# Side-chain changes in an antibody Fv modelled against a bacterial cold shock domain-containing protein

The target is a bacterial cold shock domain-containing protein, with the sequence: MPHPGRERGLVKWFDRRKHYGFIVRAGKPEIYVHRSAIQGQRLPRPGDLVEFSVEESARGPAAVEVSLIATGAEAAA

The starting Fv, numbered sequentially along each of its heavy and light chains, is: VH: QVQLQQWGAGLLKPSETLSLTCGVYGESFSDQVFSWVRQPPGKRLEWIGEINDEGETNYHPSLKSRVTISLDMSKNQFSLNLTSVTAADTAVYFCARPFDFDSDKDSPWGQGTLVTVSS VL: DIQMTQSPSFVSASVGDRVTITCRASQGIDRALAWYQQKPGKAPKLVIYAASRLQSGVPSRFSGSGSGTEFTLTISSLQPEDFATYYCQHHFDTGSFGQGTKLEIK

The predicted pose of the binder on its target:
Amino acid sequence: MPHPGRERGLVKWFDRRKHYGFIVRAGKPEIYVHRSAIQGQRLPRPGDLVEFSVEESARGPAAVEVSLIATGAEAAA
Amino acid sequence: QVQLQQWGAGLLKPSETLSLTCGVYGESFSDQVFSWVRQPPGKRLEWIGEINDEGETNYHPSLKSRVTISLDMSKNQFSLNLTSVTAADTAVYFCARPFDFDSDKDSPWGQGTLVTVSS
Amino acid sequence: DIQMTQSPSFVSASVGDRVTITCRASQGIDRALAWYQQKPGKAPKLVIYAASRLQSGVPSRFSGSGSGTEFTLTISSLQPEDFATYYCQHHFDTGSFGQGTKLEIK
């Protein structure tokens, strides 16, 4: 299998107190994301469109190198 | 560049309440998390807790019953209250943004405040 | 509560030496680990974040590695300004620190 490309998904929720959340993927199970895997200053919010790679973690598959593509408002437009 | 400055009383008697304030300069609280950390003389750094820009807090379990961290967005400040102090609370207290996931961001710490609880 | 254990507690080393410090978490923390340098009377300074990413302005002789429960900080060629105490900290759910490693001049 070729190297998997980056995936895209929508942030479902992110618990800013507990530092983790989940991203909804089309046709795949939701994927775990920890704050430490998120690039940039902005904390994830529901509806944000993000791009990420997938890696195994202590809690199963996890999104890593997560970057913001568009905020929820920008994606809705 | 972001700077943190802190102030508050440094000499307390047992049972008093420790109260420190940290001012954030050069950047707003938006989408940020700030922390309080302390260090007893000659000992390890000890994380007290954190607060985000929505006022949500997370505290170390050993201190949770005595600690309150508060946010004042209009003054760009956050504070630490620690009730019922004892000699074990003697430490240098720091406010900080000690962890940032963006490699181009500062990780600023306040200058530190020595708080001494008399015997 | 996730406990962080550093080893060794003390390192005696000379300028030019390669130094490695280990930090272990009591449970998996993915890459949610930072390394700090602290000199006496000063606030800590971030060196490594997200286990392996070098903080801006920190010399490239510093590097970090690991994920899960075991992490290392390496200084490839020790300089006089590197003598300090080093702390690891997780940010997985709280922000607990390791007990520190004091790096002293031999």
């Amino acid at each position: 299998m070729p190297h998997p490309g980056r995936e895209r998904g929508l942030v479902k929720w992110f618990d800013r107190r507990k530092h983790y959340g989940f991203i909804v993927r089309a046709g795949k199970p939701e994927i775990y994301v920890h704050r430490s895997a998120i690039q940039g200053q902005r904390l994830p919010r529901p509806g944000d469109l993000v791009e990420f790679s997938v890696e195994e973690s202590a809690r199963g598959p996890a999104a890593v190198e997560v970057s913001l593509i568009a905020t929820g408002a920008e994606a809705a437009a | 560049q972001v700077q943190l400055q802190q102030w508050g009383a440094g000499l307390l008697k047992p049972s008093e309440t420790l109260s420190l304030t940290c001012g954030v300069y050069g950047e707003s609280f938006s989408d940020q998390v700030f922390s309080w950390v302390r260090q007893p003389p000659g000992k390890r750094l000890e994380w007290i807790g954190e607060i985000n820009d929505e006022g949500e807090t997370n505290y170390h379990p050993s201190l949770k019953s005595r600690v309150t961290i508060s946010l004042d967005m209009s003054k760009n400040q956050f504070s630490l209250n620690l009730t019922s102090v004892t000699a074990a609370d003697t430490a240098v207290y720091f406010c900080a943004r000690p962890f940032d996931f963006d490699s181009d961001k500062d990780s600023p710490w306040g200058q530190g405040t020595l708080v001494t609880v008399s015997s | 509560d996730i406990q962080m254990t550093q080893s060794p507690s003390f390192v005696s080393a000379s300028v030019g030496d390669r130094v490695t410090i280990t930090c272990r978490a009591s449970q998996g923390i993915d890459r949610a680990l930072a390394w700090y340098q602290q000199k006496p009377g000063k606030a800590p300074k971030l060196v490594i974040y997200a286990a392996s990413r070098l903080q801006s302005g920190v010399p490239s002789r510093f590097s970090g590695s690991g994920s899960g429960t075991e992490f290392t900080l390496t200084i490839s060629s020790l300089q006089p300004e590197d003598f300090a105490t080093y702390y690891c900290q997780h940010h997985f759910d709280t922000g607990s620190f390791g007990q520190g490693t004091k790096l002293e001049i031999k």

All structures here are predictions, and the effect of each change comes from comparing modelled interfaces rather than from measurement.

1. The first variant changes F to H at position 92 of the light chain, in CDR-L3, and is expected to leave affinity about where it is. Histidine keeps a flat ring but is smaller and more polar. Neither sequence settles reliably on the target, so there are no contacts to compare, and the starting design remains the parent.

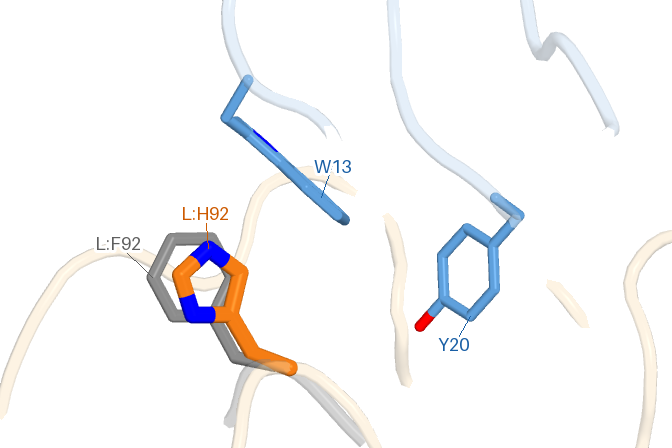
Light F92H near target W13 and Y20, with the old binder laid onto the new pose; in the close-ups the old side chain is gray, the new one orange and target residues blue. The close-ups each come from a single predicted structure, whose polar contacts are dashed; the text goes by what most predictions agree on, which may be fewer bonds.

2. Changing N to H at heavy position 58, in CDR-H2, is expected to hurt. A small amide gives way to a bulkier ring that can also form hydrogen bonds. The placement of the Fv is uncertain before and after, which leaves the loss unexplained, and N58 is kept.

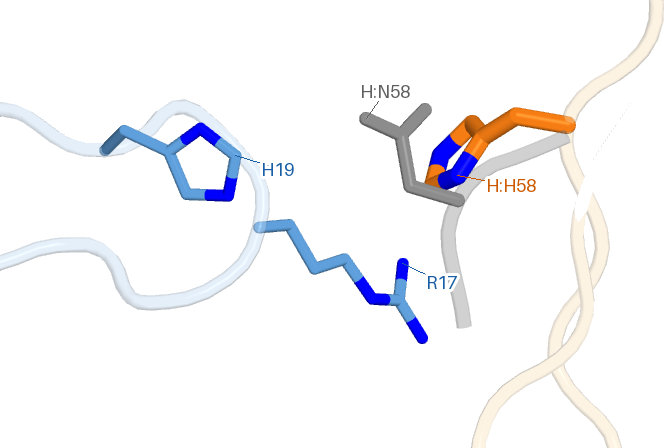
Heavy N58H with target R17 and H19.

3. In CDR-L1, R to F at light position 31 is expected to reduce affinity. The change trades a long, positively charged side chain for a hydrophobic ring. The charge may be useful here, but without a dependable model of either complex no partner can be assigned to it. The parent retains its arginine.

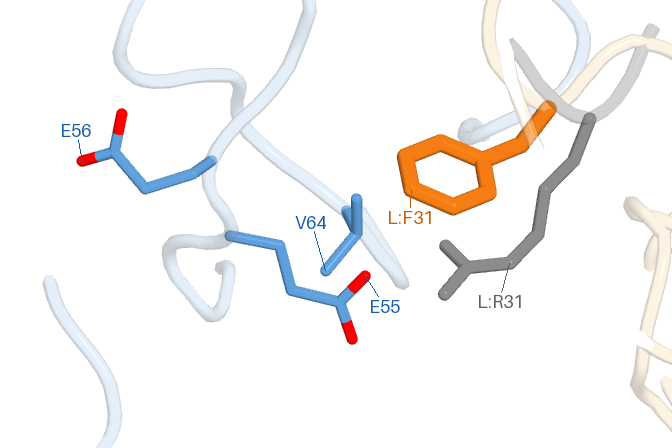
Light R31F with target E55, E56 and V64.

4. Little difference is expected from D to E at heavy position 31, in CDR-H1. Glutamate preserves the negative charge and extends its reach by one methylene group. The binding arrangement remains unresolved with either acid, and the change is not adopted.

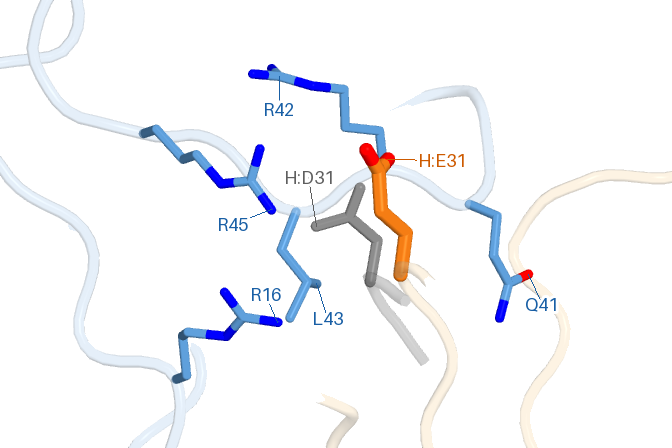
Heavy D31E with target R16, Q41, R42, L43 and R45.

5. F to W at light position 92 is expected to hurt. Since histidine makes little difference at this CDR-L3 position, it may accept a smaller ring more readily than a larger one. That inference is tentative, because neither parent nor variant docks convincingly. Phenylalanine stays.

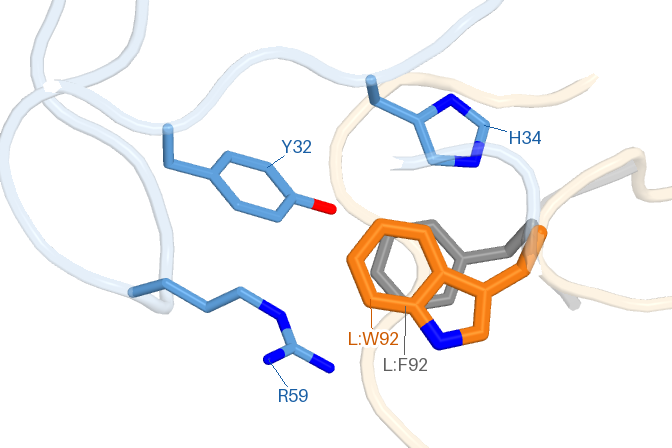
Light F92W with target Y32, H34 and R59.

6. A change of D to E at heavy position 102, in CDR-H3, is expected to reduce affinity. The charge is the same, so the added length or flexibility is the likely cause, although there is still no trustworthy interface in which to check this. The starting design continues as the parent.

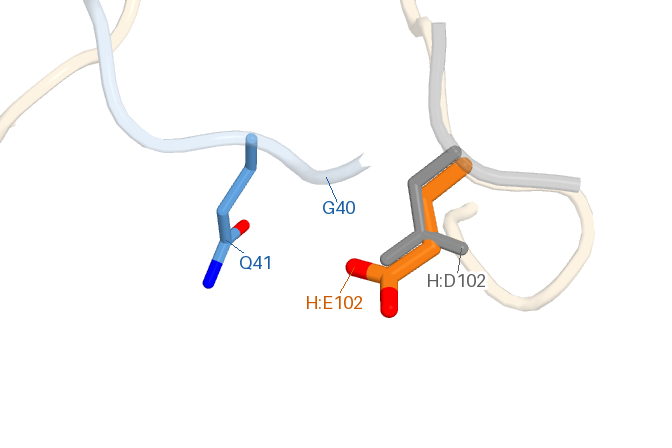
Heavy D102E with target G40 and Q41.

7. Also in CDR-H3, F to Y at heavy position 101 is expected to enhance affinity. The Fv now takes up a well-defined position, with Y101 resting against R35 and S36 in a helical stretch of the target and forming a main-chain hydrogen bond with the backbone of target G40. The only new group is a hydroxyl, which may suit these polar surroundings better than the bare edge of a phenyl ring, though no hydrogen bond is attributed to it. This variant becomes the parent.

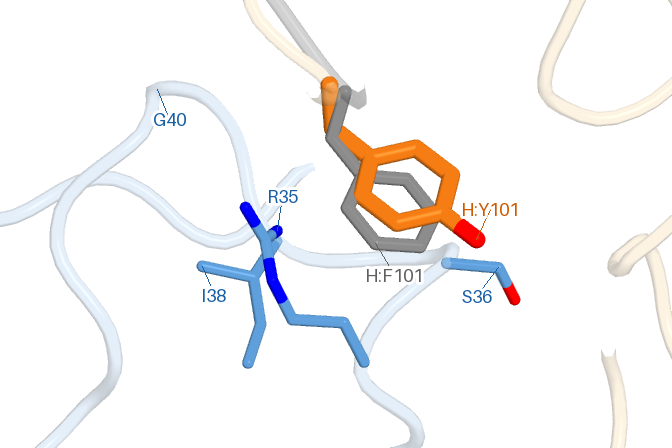
Heavy F101Y with target R35, S36, I38 and G40.

8. R to N at light position 31 is expected to hurt severely. In the parent, this arginine forms a salt bridge with E55 on a target strand. Asparagine is shorter and neutral, and with it the complex no longer has a reliable arrangement. Phenylalanine is also unfavorable here, so both results are consistent with a need for a long, positive side chain. R31 is retained.

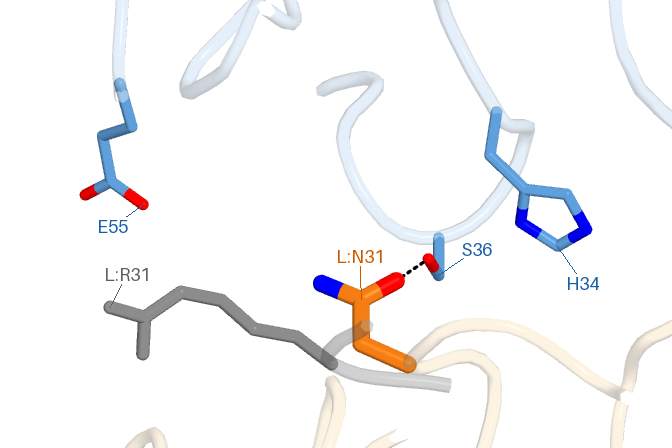
Light R31N with target H34, S36 and E55.

9. Changing E to W at heavy position 50, in CDR-H2, is expected to enhance affinity greatly. The glutamate hydrogen-bonds to target H19, whereas the tryptophan lies against both H19 and R17. A broad indole ring is well suited to covering a histidine ring and an arginine side chain, which probably outweighs the lost bond. Elsewhere, the backbone of heavy D31 gains a hydrogen bond to target Q41, heavy Q32 packs against the same glutamine, and heavy Y101 reaches target G40, while light F92 loses contact with target R59. The tryptophan is carried forward alongside Y101.

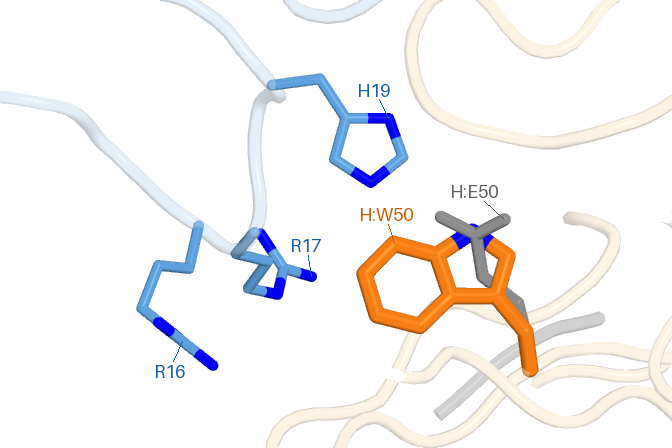
Heavy E50W with target R16, R17 and H19.

10. A large loss of affinity is expected from Y to M at heavy position 101. The parent's tyrosine contacts target R35, S36 and G40, and its backbone hydrogen-bonds to Q41. With methionine, the Fv cannot be placed with confidence. A flexible, nonpolar chain presumably cannot stand in for a rigid ring with a polar tip, and the parent is unchanged.

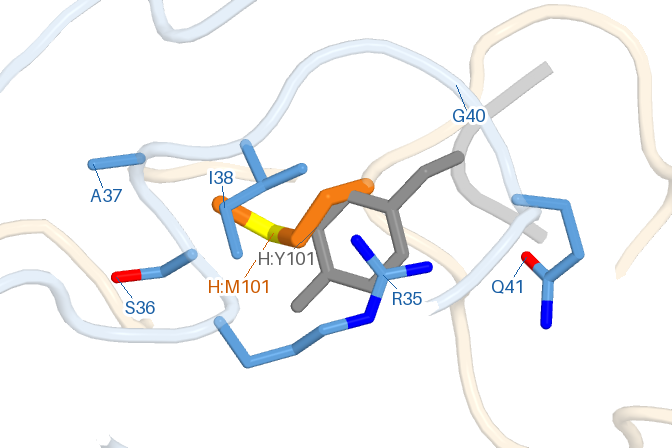
Heavy Y101M, laid onto the earlier design's pose, with target R35, S36, A37, I38, G40 and Q41.

11. In CDR-H1, V to Y at heavy position 33 is expected to help. Valine makes no consistent contact with the target, but tyrosine reaches far enough to hydrogen-bond to the backbone of target R16 and pack against H19 and L43. It appears to fill unused space beside the patch that heavy W50 covers. The gain comes despite three lost hydrogen bonds: heavy Q32 to target Q41, heavy N58 to target R17, and the light F92 backbone to target H19. The new parent carries Y33, W50 and Y101 in its heavy chain.

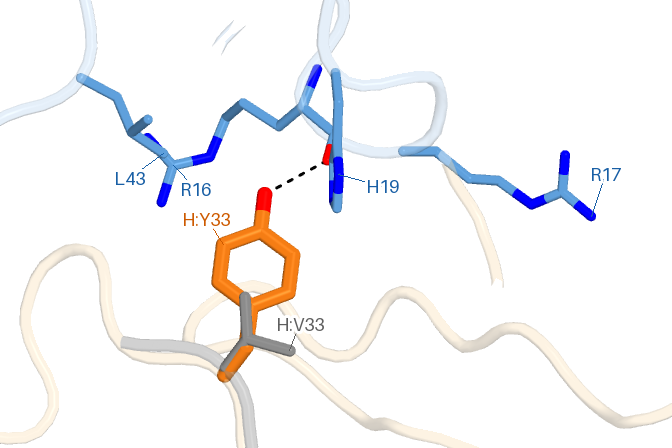
Heavy V33Y with target R16, R17, H19 and L43.

12. D to P at heavy position 100, in CDR-H3, is expected to reduce affinity. Aspartate packs against target Q41, while proline meets it through a backbone hydrogen bond. Heavy Y101 gains a main-chain bond with target G40, and light D30 comes against target Y32. However, Y101 stops packing on G40, and heavy D31 and Q32 lose their backbone bond and packing, respectively, with Q41. Proline's constrained backbone may reshape the loop and loosen the fit around this glutamine. D100 is kept.

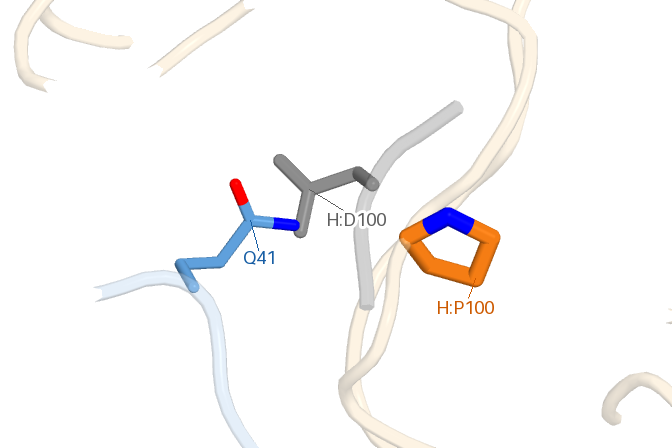
Heavy D100P with target Q41.

13. The change of A to S at light position 50, in CDR-L2, is expected neither to help nor to hurt appreciably. Both residues only graze target S36, and the added hydroxyl finds no hydrogen-bonding partner on the target. The position seems peripheral, and the parent keeps alanine.

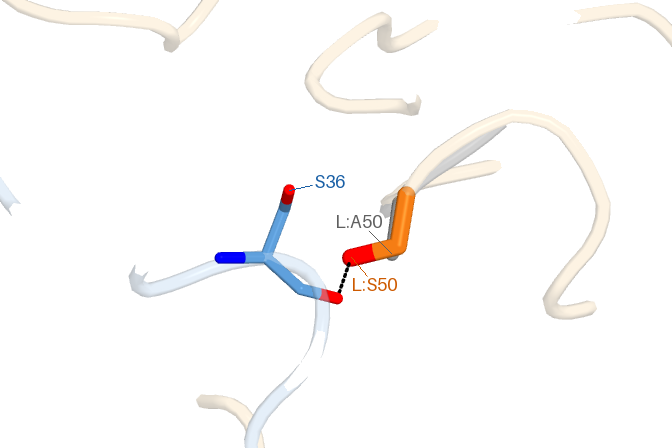
Light A50S with target S36.

14. Y to Q at heavy position 101 is expected to reduce affinity sharply. The tyrosine's contacts with target R35, S36, G40 and Q41 give way to a complex with no dependable orientation. Glutamine can form hydrogen bonds but has no aromatic face. Taken with the methionine variant, this suggests that neither polarity nor hydrophobic bulk suffices alone, and tyrosine stays.

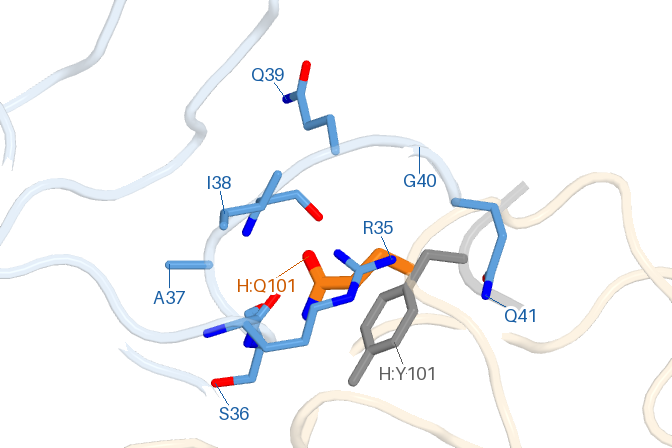
Heavy Y101Q, laid onto the earlier design's pose, with target R35, S36, A37, I38, Q39, G40 and Q41.

15. Changing F to H at heavy position 99, in CDR-H3, is expected to hurt considerably. Phenylalanine only brushes target Q41, and histidine only brushes R35, so direct contact explains little. The losses fall on neighboring residues: heavy D100 no longer packs against Q41, and heavy Y101 loses both its packing on target G40 and its backbone bond to Q41. F99 probably supports the loop's shape in a way that a smaller, more polar ring cannot, and it is retained.

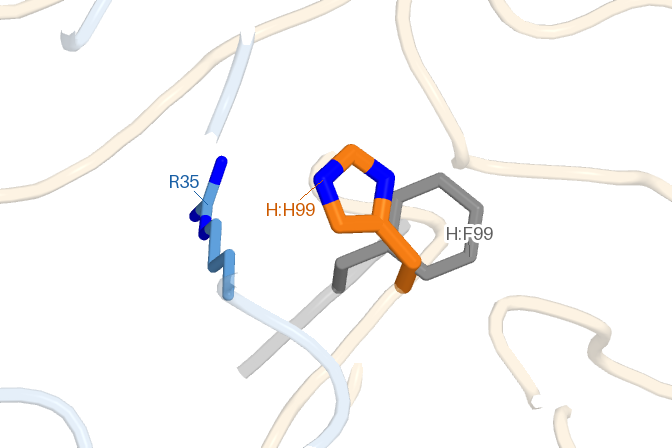
Heavy F99H with target R35.

16. For D to S at heavy position 102, affinity is expected to fall steeply. Aspartate packs against target Q41 and hydrogen-bonds to its backbone, whereas serine only lies against G40. Heavy Y33 picks up a contact with target R35, but heavy D31 and Y101 both lose their backbone bonds to Q41, and Y101 also loses its packing on G40. The carboxylate seems to hold this target loop in register for several other residues. The change is not kept.

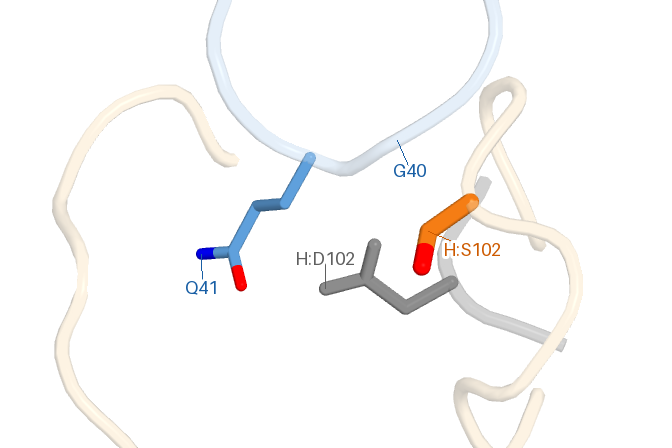
Heavy D102S with target G40 and Q41.

17. Returning Y to F at heavy position 101 is expected to hurt greatly. The ring still sits against target R35 and S36, but the packing on G40 and the backbone bond to Q41 disappear, as do the contacts of heavy D31, Q32 and D100 with Q41. This variant isolates the hydroxyl and agrees with variant 7. The ring alone appears able to occupy the helical patch, while the hydroxyl may help seat it so that the adjoining target loop is engaged. The parent keeps Y101.

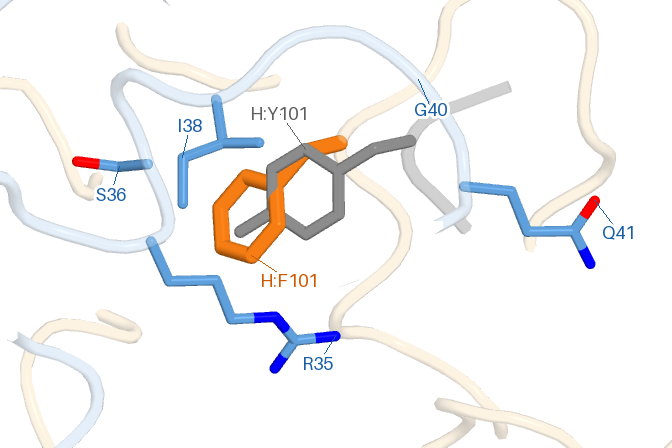
Heavy Y101F with target R35, S36, I38, G40 and Q41.

18. D to T at heavy position 102 is expected to reduce affinity by a wide margin. Threonine rests against target Q39 and G40 in place of the aspartate's packing and hydrogen bond at Q41. Heavy Y33 again gains contact with target R35, while heavy D31, Q32 and D100 lose contacts with Q41. As serine, threonine and the longer glutamate are all unfavorable, the position seems to need both a carboxylate and the reach of aspartate. D102 remains.

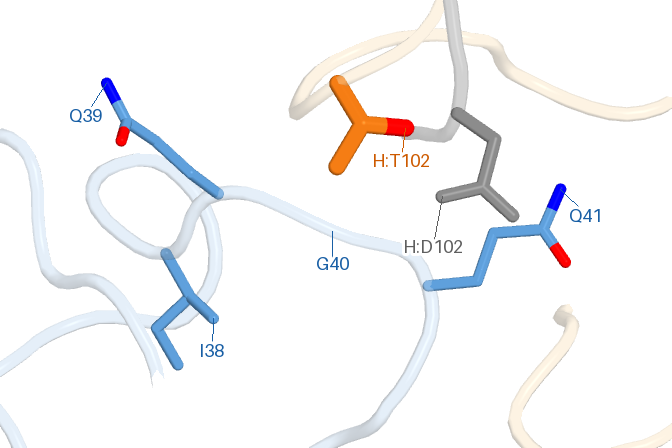
Heavy D102T with target I38, Q39, G40 and Q41.

The best design overall is variant 11, which combines three heavy-chain changes: V to Y at position 33, E to W at position 50 and F to Y at position 101. It has a confidently modelled interface and is expected to bind far more strongly than the starting design.

Its sequence is: VH: QVQLQQWGAGLLKPSETLSLTCGVYGESFSDQYFSWVRQPPGKRLEWIGWINDEGETNYHPSLKSRVTISLDMSKNQFSLNLTSVTAADTAVYFCARPFDYDSDKDSPWGQGTLVTVSS VL: DIQMTQSPSFVSASVGDRVTITCRASQGIDRALAWYQQKPGKAPKLVIYAASRLQSGVPSRFSGSGSGTEFTLTISSLQPEDFATYYCQHHFDTGSFGQGTKLEIK

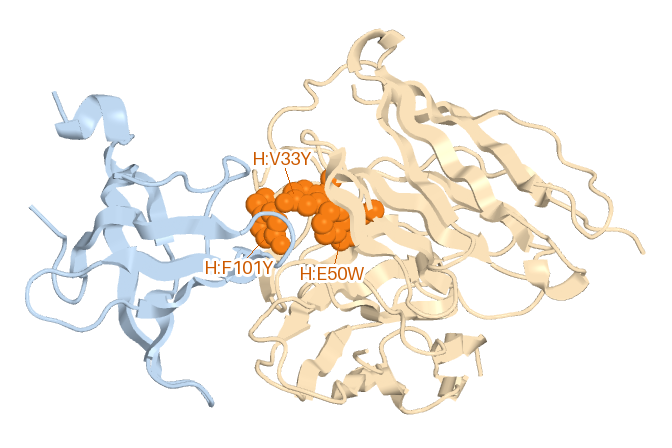
The whole final complex, with the target in pale blue, the binder in pale orange and the side chains that differ from the start as orange spheres.

The predictions favor a binder that engages two neighboring regions of this target with large aromatic side chains. At target R35, S36 and G40, they favor tyrosine at heavy position 101, apparently for both its ring and its hydroxyl. The G40 and Q41 loop is further held by a short acid at heavy 102 and by heavy D31, Q32 and D100, with phenylalanine at heavy 99 as a likely support. At target R16, R17, H19 and L43, they favor tryptophan at heavy 50 for broad packing, and tyrosine at heavy 33 for packing and a hydrogen bond to the target's backbone.

Complementary charges surround these contacts. Heavy D31 forms salt bridges with target R16 and R45, and heavy D53 and E54 also pair with R16, although the last two are not tested by any change. Target E55 is best met by arginine at light position 31. Nearby, light D30 hydrogen-bonds to target Y32, and light F92 lies against target H34.

The predictions weigh most heavily against replacing heavy Y101, heavy D102 or light R31, and against histidine at heavy 99. Proline at heavy 100 is also disfavored, as are histidine at heavy 58 and tryptophan at light 92, though those two are judged only in uncertain complexes. Serine at light 50 appears to be tolerated. In general, the modelled interface suffers when a change to CDR-H3 loosens the cluster of contacts around target Q41, even if new contacts form elsewhere.